Student: The target is pyridoxal phosphate homeostasis protein from Bacillota.

Target sequence: MMEKLSAEEFDRNLEEVQKRLKAALEKSGRSEDEVTLLAATKTVDPDTVNYAIDKGIKYVGENRMQELLSKYKLLKPVHSHFIGHLQTNKVKDIIDKVEMIESVHSLKLANEISKQAAAAKVQIDVLLEINIGNEETKSGFAPNAAENAVREIAKLPNIHIKGLMCIPPAADVPEDARKYFRNMYKLFLDIRGKNIDNSSMSVLSMGMSHDFDIAVSEGATLVRVGTSLFGKRNYNI

Starting minibinder sequence: MTERQRRLLELVRQLRDRMDDGAWELERLAGMFEEAVEEGDEAAMRRVYRNMLEARGPHAERFARVMEEIREVL

In silico complex, binder last:
Amino acid sequence: MMEKLSAEEFDRNLEEVQKRLKAALEKSGRSEDEVTLLAATKTVDPDTVNYAIDKGIKYVGENRMQELLSKYKLLKPVHSHFIGHLQTNKVKDIIDKVEMIESVHSLKLANEISKQAAAAKVQIDVLLEINIGNEETKSGFAPNAAENAVREIAKLPNIHIKGLMCIPPAADVPEDARKYFRNMYKLFLDIRGKNIDNSSMSVLSMGMSHDFDIAVSEGATLVRVGTSLFGKRNYNI
Amino acid sequence: MTERQRRLLELVRQLRDRMDDGAWELERLAGMFEEAVEEGDEAAMRRVYRNMLEARGPHAERFARVMEEIREVL
Repeated sequence: MMEKLSAEEFDRNLEEVQKRLKAALEKSGRSEDEVTLLAATKTVDPDTVNYAIDKGIKYVGENRMQELLSKYKLLKPVHSHFIGHLQTNKVKDIIDKVEMIESVHSLKLANEISKQAAAAKVQIDVLLEINIGNEETKSGFAPNAAENAVREIAKLPNIHIKGLMCIPPAADVPEDARKYFRNMYKLFLDIRGKNIDNSSMSVLSMGMSHDFDIAVSEGATLVRVGTSLFGKRNYNI
Repeated sequence: MTERQRRLLELVRQLRDRMDDGAWELERLAGMFEEAVEEGDEAAMRRVYRNMLEARGPHAERFARVMEEIREVL
């Protein structure tokens, strides 16, 4: 038996997320306009996403190209990001359907994004994904390679660097992610201080349902929240 | 594309279709696996598969059938 998330359940979830977000901002001495709440809509049906937009969600993020393509024409106006692993051969399909790609994990991918953006005559904002834990199993730029990657990508046409993103190593206790968020913020500020032409460091995307309040306290400007908004979803069998 | 590559892509896409954001780490690894298969990078396919096995954690039972089918094709 499959049950759709009710409007009342979503409203409660949103209120709880907003309370957590507000409390983290107040505790950190930050104002509410310093952090963007992005709804991670992987596996969420278009009607539920549209209800969330009606309730004030301004930003959505999709993980997979095929799911994004199936949904985008059905959504009310909203800021759309691509936040999942992006394969070079799929850039063409999404380049004119999102305003930001948060998951640029390599120079090879950045070059393809620039090429496809130019071909589609669009400008695309990007974040560089940082492998902040230096885990050989994860994609993303090594922290010590991030500045050079920014300098190289800043030379590319039709692409504009807005900042950094991370998904830190998995942890049993959310507090264990704090050190990674702190290191991300340090890197973010270090690169910002270099004043690299044709780039900015205005977006720091980190923190998810389990730890976004910690990420906010460590300087996040964008948090990506899925299950805390939409609950656990049952897949069709 | 080889028949083996086609089968591996079919399986990993089934896997990704069943992941919610509670399986975020595994979803990212599955995307990397899909890329490795498309590129025909044998070493990457095997390395990422091992990493997927380790990242299953609380999801091990949920995905066990598809993971075993991938192993059999590898």

All structures and binding outcomes here are computed predictions, not measurements.

Binder Met32, in helix 2, rests against target His85. Is p.Met32Gln a predicted gain, loss, or wash?

Tutor: A loss, so methionine stays. The variant cannot be placed reliably on the target, but a polar amide may be a poor substitute for methionine against the histidine ring in this design.

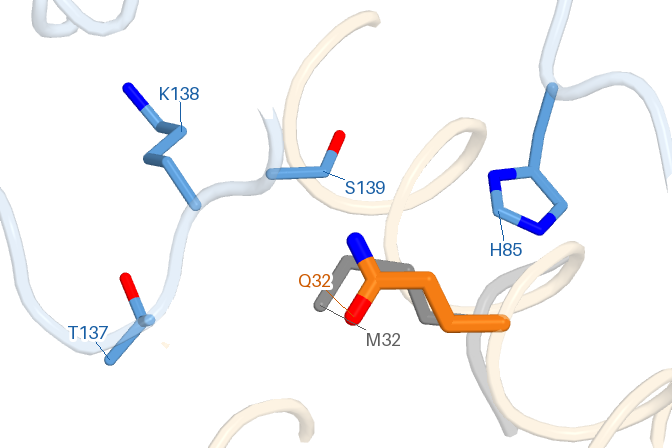
The p.Met32Gln site, with the old side chain in gray, the new one in orange, and target His85, Thr137, Lys138 and Ser139 in blue. Each close-up shows one of several predicted models, with close polar atoms joined by dashes; the text goes by what most predictions agree on, which may be fewer bonds.

Student: Binder Arg16, in helix 1, touches target Arg64 despite their shared positive charge. Would you label p.Arg16Gln gain, loss, or neutral?

Tutor: Neutral in the prediction, and it is not kept. Its contacts are uncertain; relief from repulsion might be offset by lost packing.

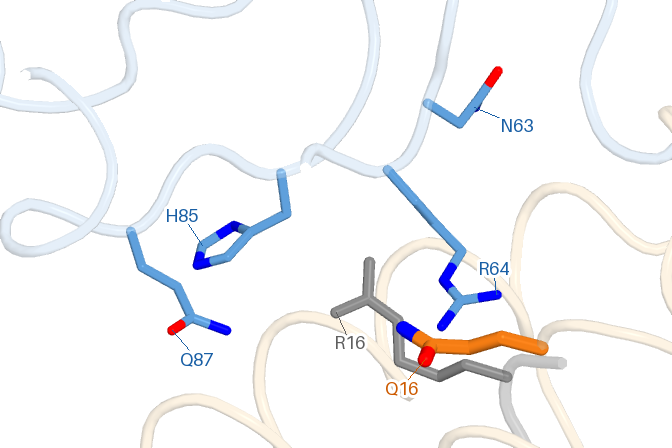
The p.Arg16Gln site with target Asn63, Arg64, His85 and Gln87.

Student: Asp20, in the binder loop between helices 1 and 2, lies against target Tyr235. Does p.Asp20Leu improve, impair, or maintain binding?

Tutor: It is predicted to impair binding, so aspartate stays. No dependable arrangement emerges. A branched hydrophobic side chain may suit this loop less than a short polar one.

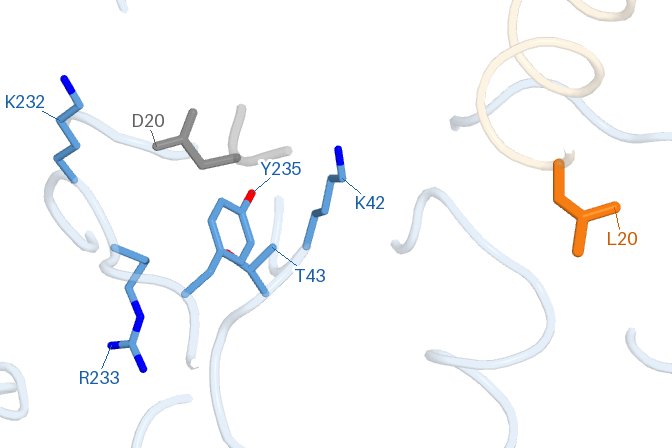
The p.Asp20Leu variant laid onto the earlier pose, with target Lys42, Arg233 and Tyr235.

Student: Binder Gly31, in helix 2, only grazes target His85 and Gln87. Quick check on p.Gly31Ala: gain, loss, or wash?

Tutor: A predicted gain, making this the best design so far. Ala31 packs against target His85, and binder Glu38 gains a salt bridge to target Lys90. The methyl probably fills a small gap, and alanine also favors a helix more than glycine does.

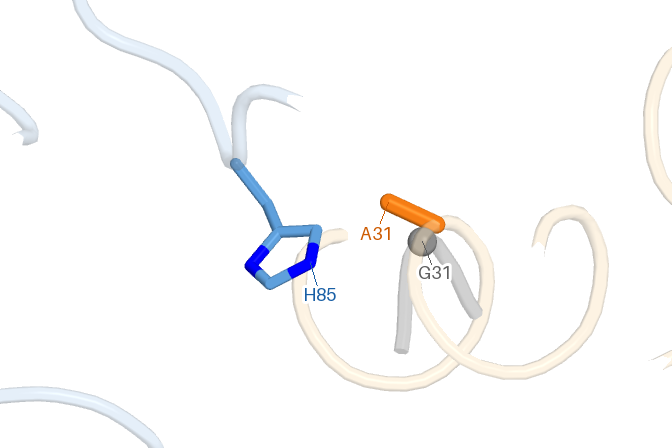
The p.Gly31Ala site with target His85.

Student: With Ala31 beside it, binder Met32 still leans on target His85. How would you label p.Met32Gln now?

Tutor: A predicted loss, so it is dropped. Again the variant has no trustworthy placement, and the neighboring alanine does not seem to make methionine's packing dispensable.

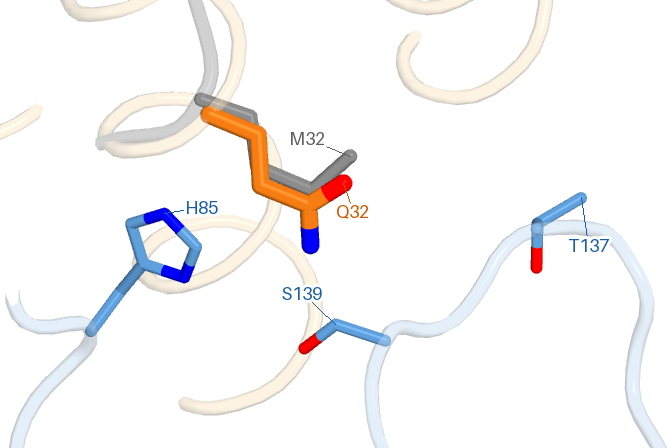
The p.Met32Gln site with target His85, Thr137 and Ser139.

Student: Binder Asp20 now touches target Thr227 and Arg233, hydrogen bonding to the latter's backbone. What is your estimate for p.Asp20Tyr?

Tutor: It is expected to impair binding greatly, and aspartate stays. The new contacts are unresolved, but a bulky ring could crowd the loop and forfeit that hydrogen bond.

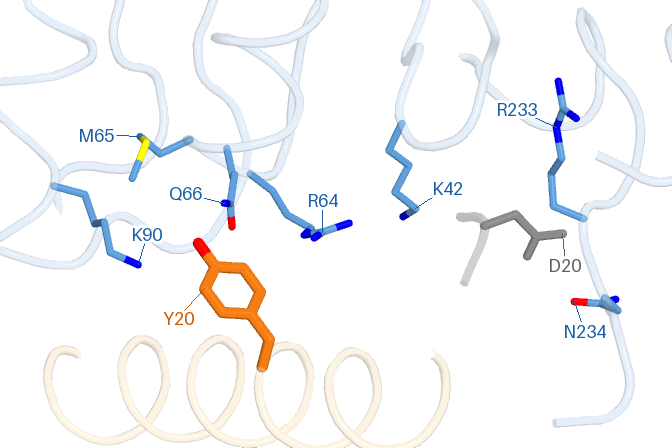
The p.Asp20Tyr variant laid onto the earlier pose, with target Lys42, Arg64, Arg233 and Asn234.

Student: Starting from those same Asp20 contacts, is p.Asp20Glu a gain, loss, or wash?

Tutor: A predicted loss, also discarded. Its geometry is uncertain. Glutamate keeps the charge and adds a methylene, which suggests that aspartate's short reach matters and negative charge alone is insufficient.

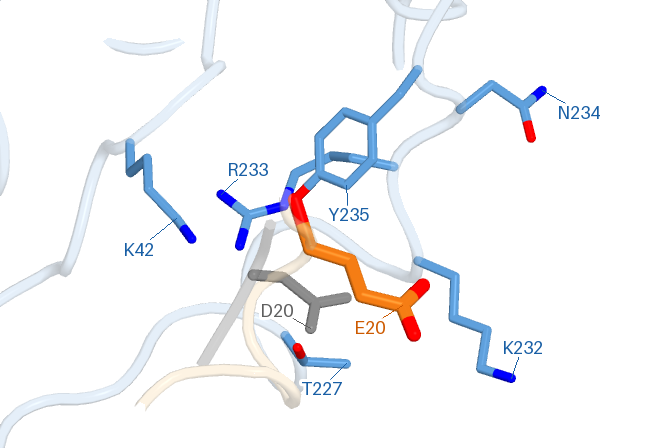
The p.Asp20Glu site with target Lys42, Thr227, Arg233 and Tyr235.

Student: Binder Trp24, in helix 2, sits against target Ile167 and Met208. Label p.Trp24Ala: gain, loss, or neutral?

Tutor: A predicted gain, carried forward with Ala31. Ala24 keeps only the contact with target Met208, while binder Asp21, Glu25 and Arg28 gain packing against target Met208, Pro169 and Gly84, respectively. Binder Arg13 is no longer close to the like-charged target Lys90.

There are costs: binder Arg18 loses its contact with target Tyr235, and binder Glu38 its hydrogen bond to target Asn89. Still, removing the large ring plausibly lets its neighbors settle closer to the target.

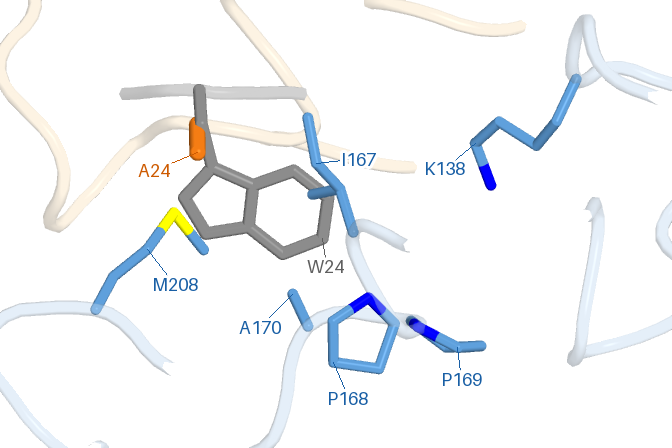
The p.Trp24Ala site with target Ile167, Pro169 and Met208.

Student: Gly22, in the binder loop, just brushes target His210 and Thr227. Would p.Gly22Glu improve, impair, or maintain binding?

Tutor: The prediction is a severe impairment, so glycine stays. No clear binding arrangement results. There may be no room for a side chain, or the loop may need backbone angles that glycine adopts most easily.

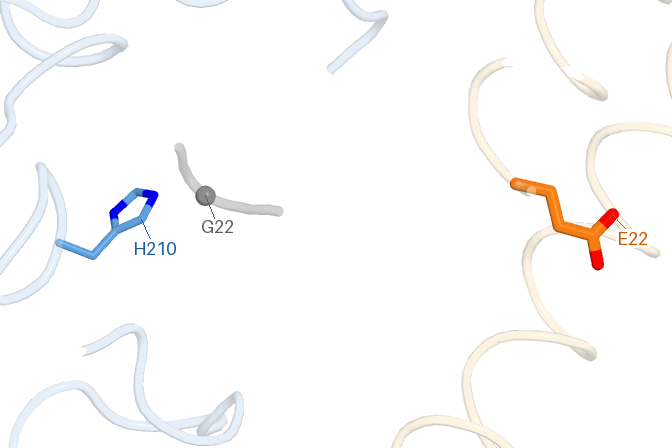
The p.Gly22Glu variant laid onto the earlier pose, with target His210.

Student: In the best design so far, binder Asp20 hydrogen bonds to target Tyr235. Quick check on p.Asp20Glu here: gain, loss, or wash?

Tutor: A large predicted loss, and it is not kept. Glutamate's contacts cannot be assigned. Aspartate is preferred even as its partners shift between designs, so its role may include shaping the binder loop.

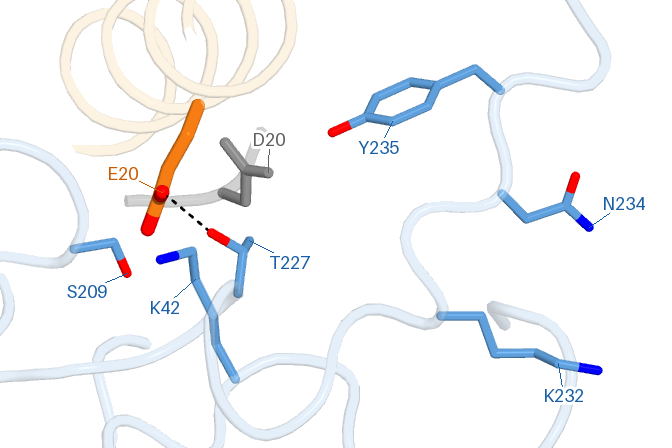
The p.Asp20Glu site with target Lys42, Ser209, Thr227 and Tyr235.

Student: Binder Asn51, in helix 3, contacts target Thr137. Which label fits p.Asn51Ala?

Tutor: Gain, by prediction, and it joins the best design so far. Ala51 still touches target Thr137, while binder Arg28 loses its packing against target Gly84. These contacts do not explain the gain; alanine's stronger preference for helices might.

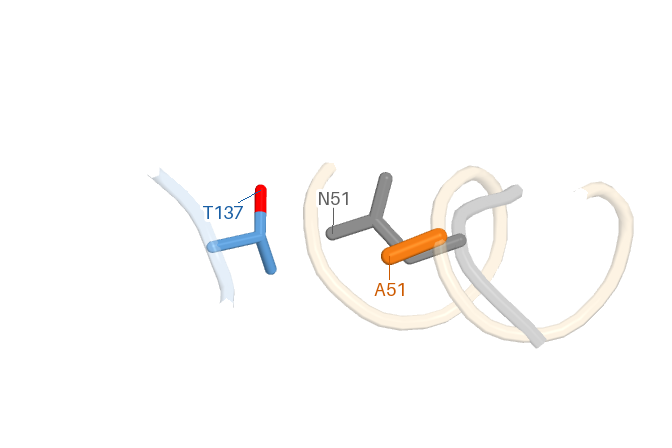
The p.Asn51Ala site with target Thr137.

Student: Binder loop residue Asp21 nestles against target Met208, Gly226 and Thr227. It hydrogen bonds to target Ser209 and Thr227, and to the backbone of Gly226 and Thr227. What do you estimate for p.Asp21Glu?

Tutor: It sharply impairs predicted binding, so aspartate stays. The variant has no reliable fit. Hydroxyls and backbone amides can hold a carboxylate in a precise position, and the longer glutamate probably overshoots it.

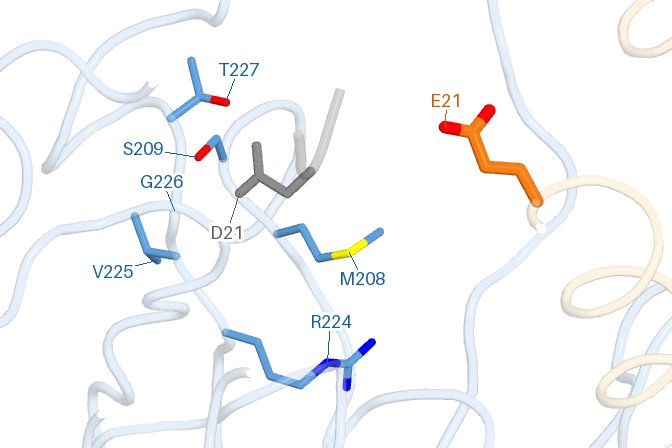
The p.Asp21Glu variant laid onto the earlier pose, with target Met208, Ser209, Gly226 and Thr227.

Student: Met19, in the same binder loop, hydrogen bonds through its backbone to target Lys42. Is p.Met19Ala a gain, loss, or wash?

Tutor: A computed gain, and it is carried forward. Ala19 keeps that bond, and binder Asp17 adds a backbone hydrogen bond to the same lysine. A smaller side chain may let this stretch of main chain sit better around it.

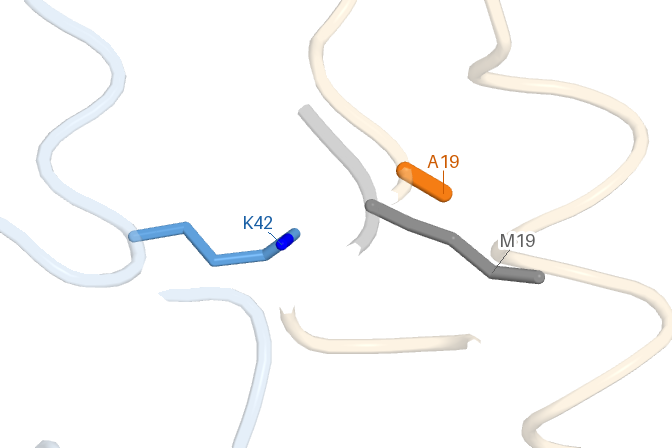
The p.Met19Ala site with target Lys42.

Student: Binder Gly22 now makes only glancing contact with target His210. With Ala19 and Ala51 present, is p.Gly22Glu gain, loss, or neutral?

Tutor: A large predicted loss, so glycine remains. The placement is again uncertain, and whatever limits this position, perhaps space or backbone shape, appears to persist.

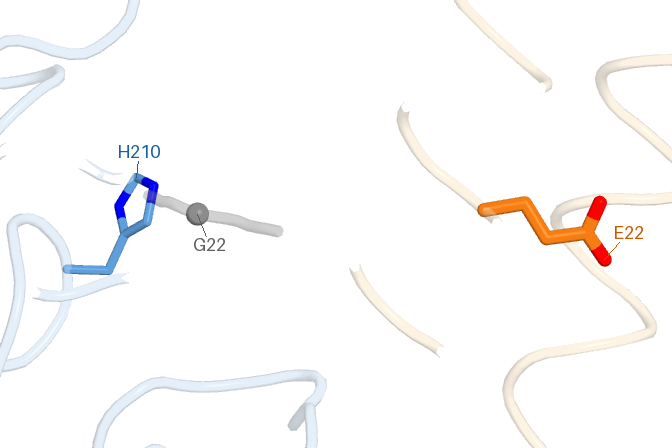
The p.Gly22Glu variant overlaid on the earlier pose, with target His210.

Student: Binder Met32 now lies against both His85 and Ser139 of the target. Does p.Met32Gln improve, impair, or maintain binding here?

Tutor: It is predicted to roughly maintain it, and methionine stays. Gln32 hydrogen bonds to the backbone of target Thr137 and Ser139 and to the Ser139 side chain, and packs against Lys138 and Ser139. Binder Val48 also gains contact with target Thr137. The intervening mutations may position glutamine so that polar bonds repay the lost His85 packing.

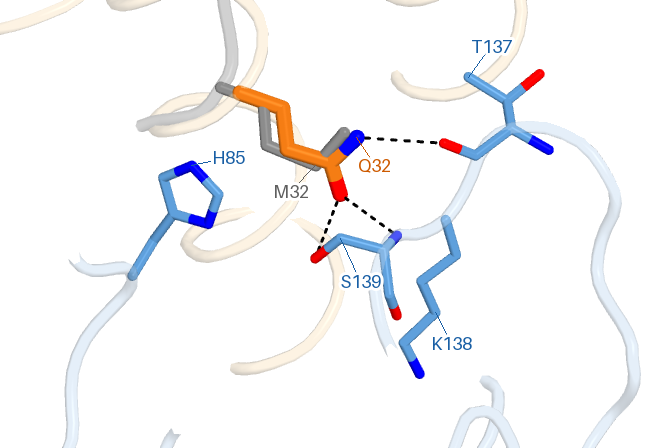
The p.Met32Gln site with target His85, Thr137, Lys138 and Ser139.

Student: In the best design so far, Val48 in helix 3 has no lasting target contact. Quick check on p.Val48Ile: gain, loss, or wash?

Tutor: A predicted wash, so valine stays. Isoleucine only skims target Thr137, probably too lightly to matter.

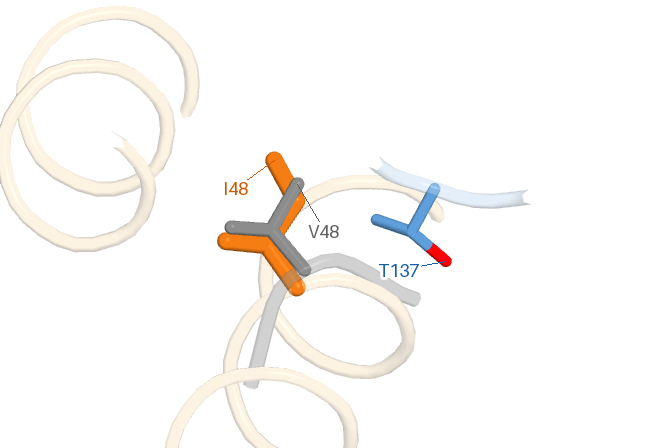
The p.Val48Ile site with target Thr137.

Student: Binder Glu54, also in helix 3, lacks a consistent target partner too. How would you label p.Glu54Arg?

Tutor: Neutral for predicted binding, and it is not adopted. Arg54 grazes target Thr137, and binder Arg65 gains contact with target Ile237. Tolerance of a charge reversal suggests that this position is peripheral.

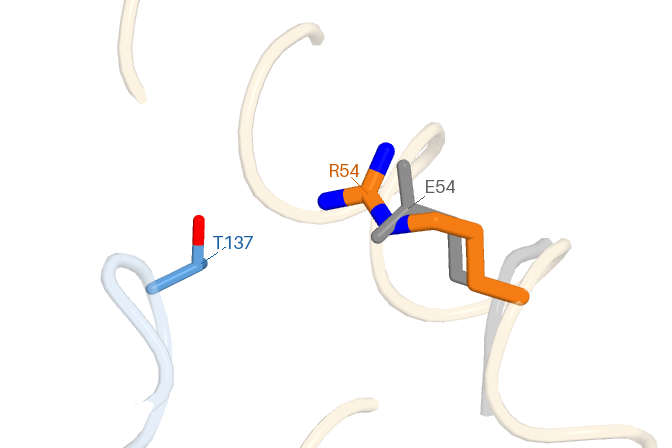
The p.Glu54Arg site with target Thr137.

Student: Binder Glu25, in helix 2, forms a salt bridge with target Lys138 and packs against it and Pro169. It also hydrogen bonds to the backbone of target Ala170, and sits near negatively charged target Glu135. What is your estimate for p.Glu25Ala?

Tutor: Binding is expected to stay about the same, so glutamate remains. Ala25 simply rests against target Ala170. Losing the favorable contacts may be balanced by removing repulsion from Glu135.

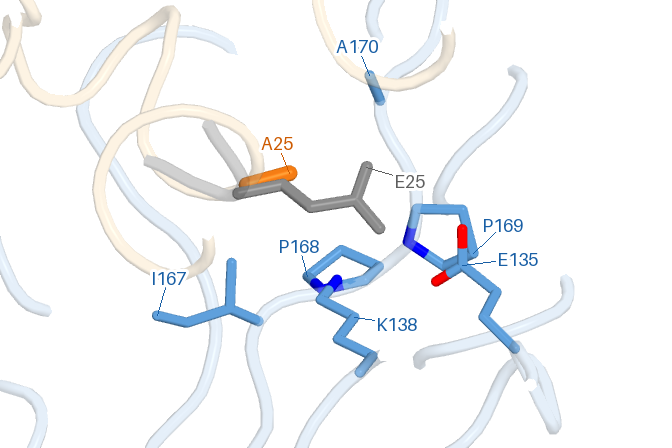
The p.Glu25Ala site with target Glu135, Lys138, Pro169 and Ala170.

Student: Which design comes out best overall?

Tutor: The one carrying p.Met19Ala + p.Trp24Ala + p.Gly31Ala + p.Asn51Ala. Its predicted binding is far better than the starting design's, and its interface is modelled with confidence.

Its sequence is: MTERQRRLLELVRQLRDRADDGAAELERLAAMFEEAVEEGDEAAMRRVYRAMLEARGPHAERFARVMEEIREVL

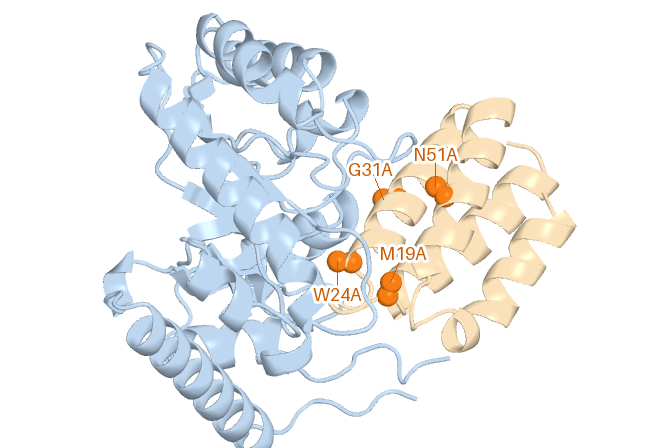
The whole final complex, with the target in pale blue, the binder in pale orange, and side chains that differ from the start as orange spheres.

Student: What does this target want from a binder?

Tutor: The predictions favor a compact loop with Asp20, Asp21 and Gly22. Asp21 appears to be the anchor, placing a short carboxylate among target Ser209, Gly226 and Thr227. Just before it, the binder backbone hydrogen bonds to target Lys42, with alanine preferred over methionine at 19, and binder Asp17 pairs with target Arg64.

Along the helices, they favor alanine at 24, 31 and 51, facing target Met208, His85 and Thr137, respectively. Position 32 takes methionine for packing, with glutamine matching it only in the design where it finds hydrogen bonds. The modelled interface also uses binder Arg28 in a salt bridge with target Glu129, and binder Glu27, Glu35 and Glu38 in hydrogen bonds to target Asn63, His85 and Gln87, though no variant tests those positions. The mutations at binder positions 16, 25, 48 and 54 make little difference.

The predictions argue against tryptophan's bulk at 24 and, above all, against larger side chains at 20 through 22, even when the charge is preserved.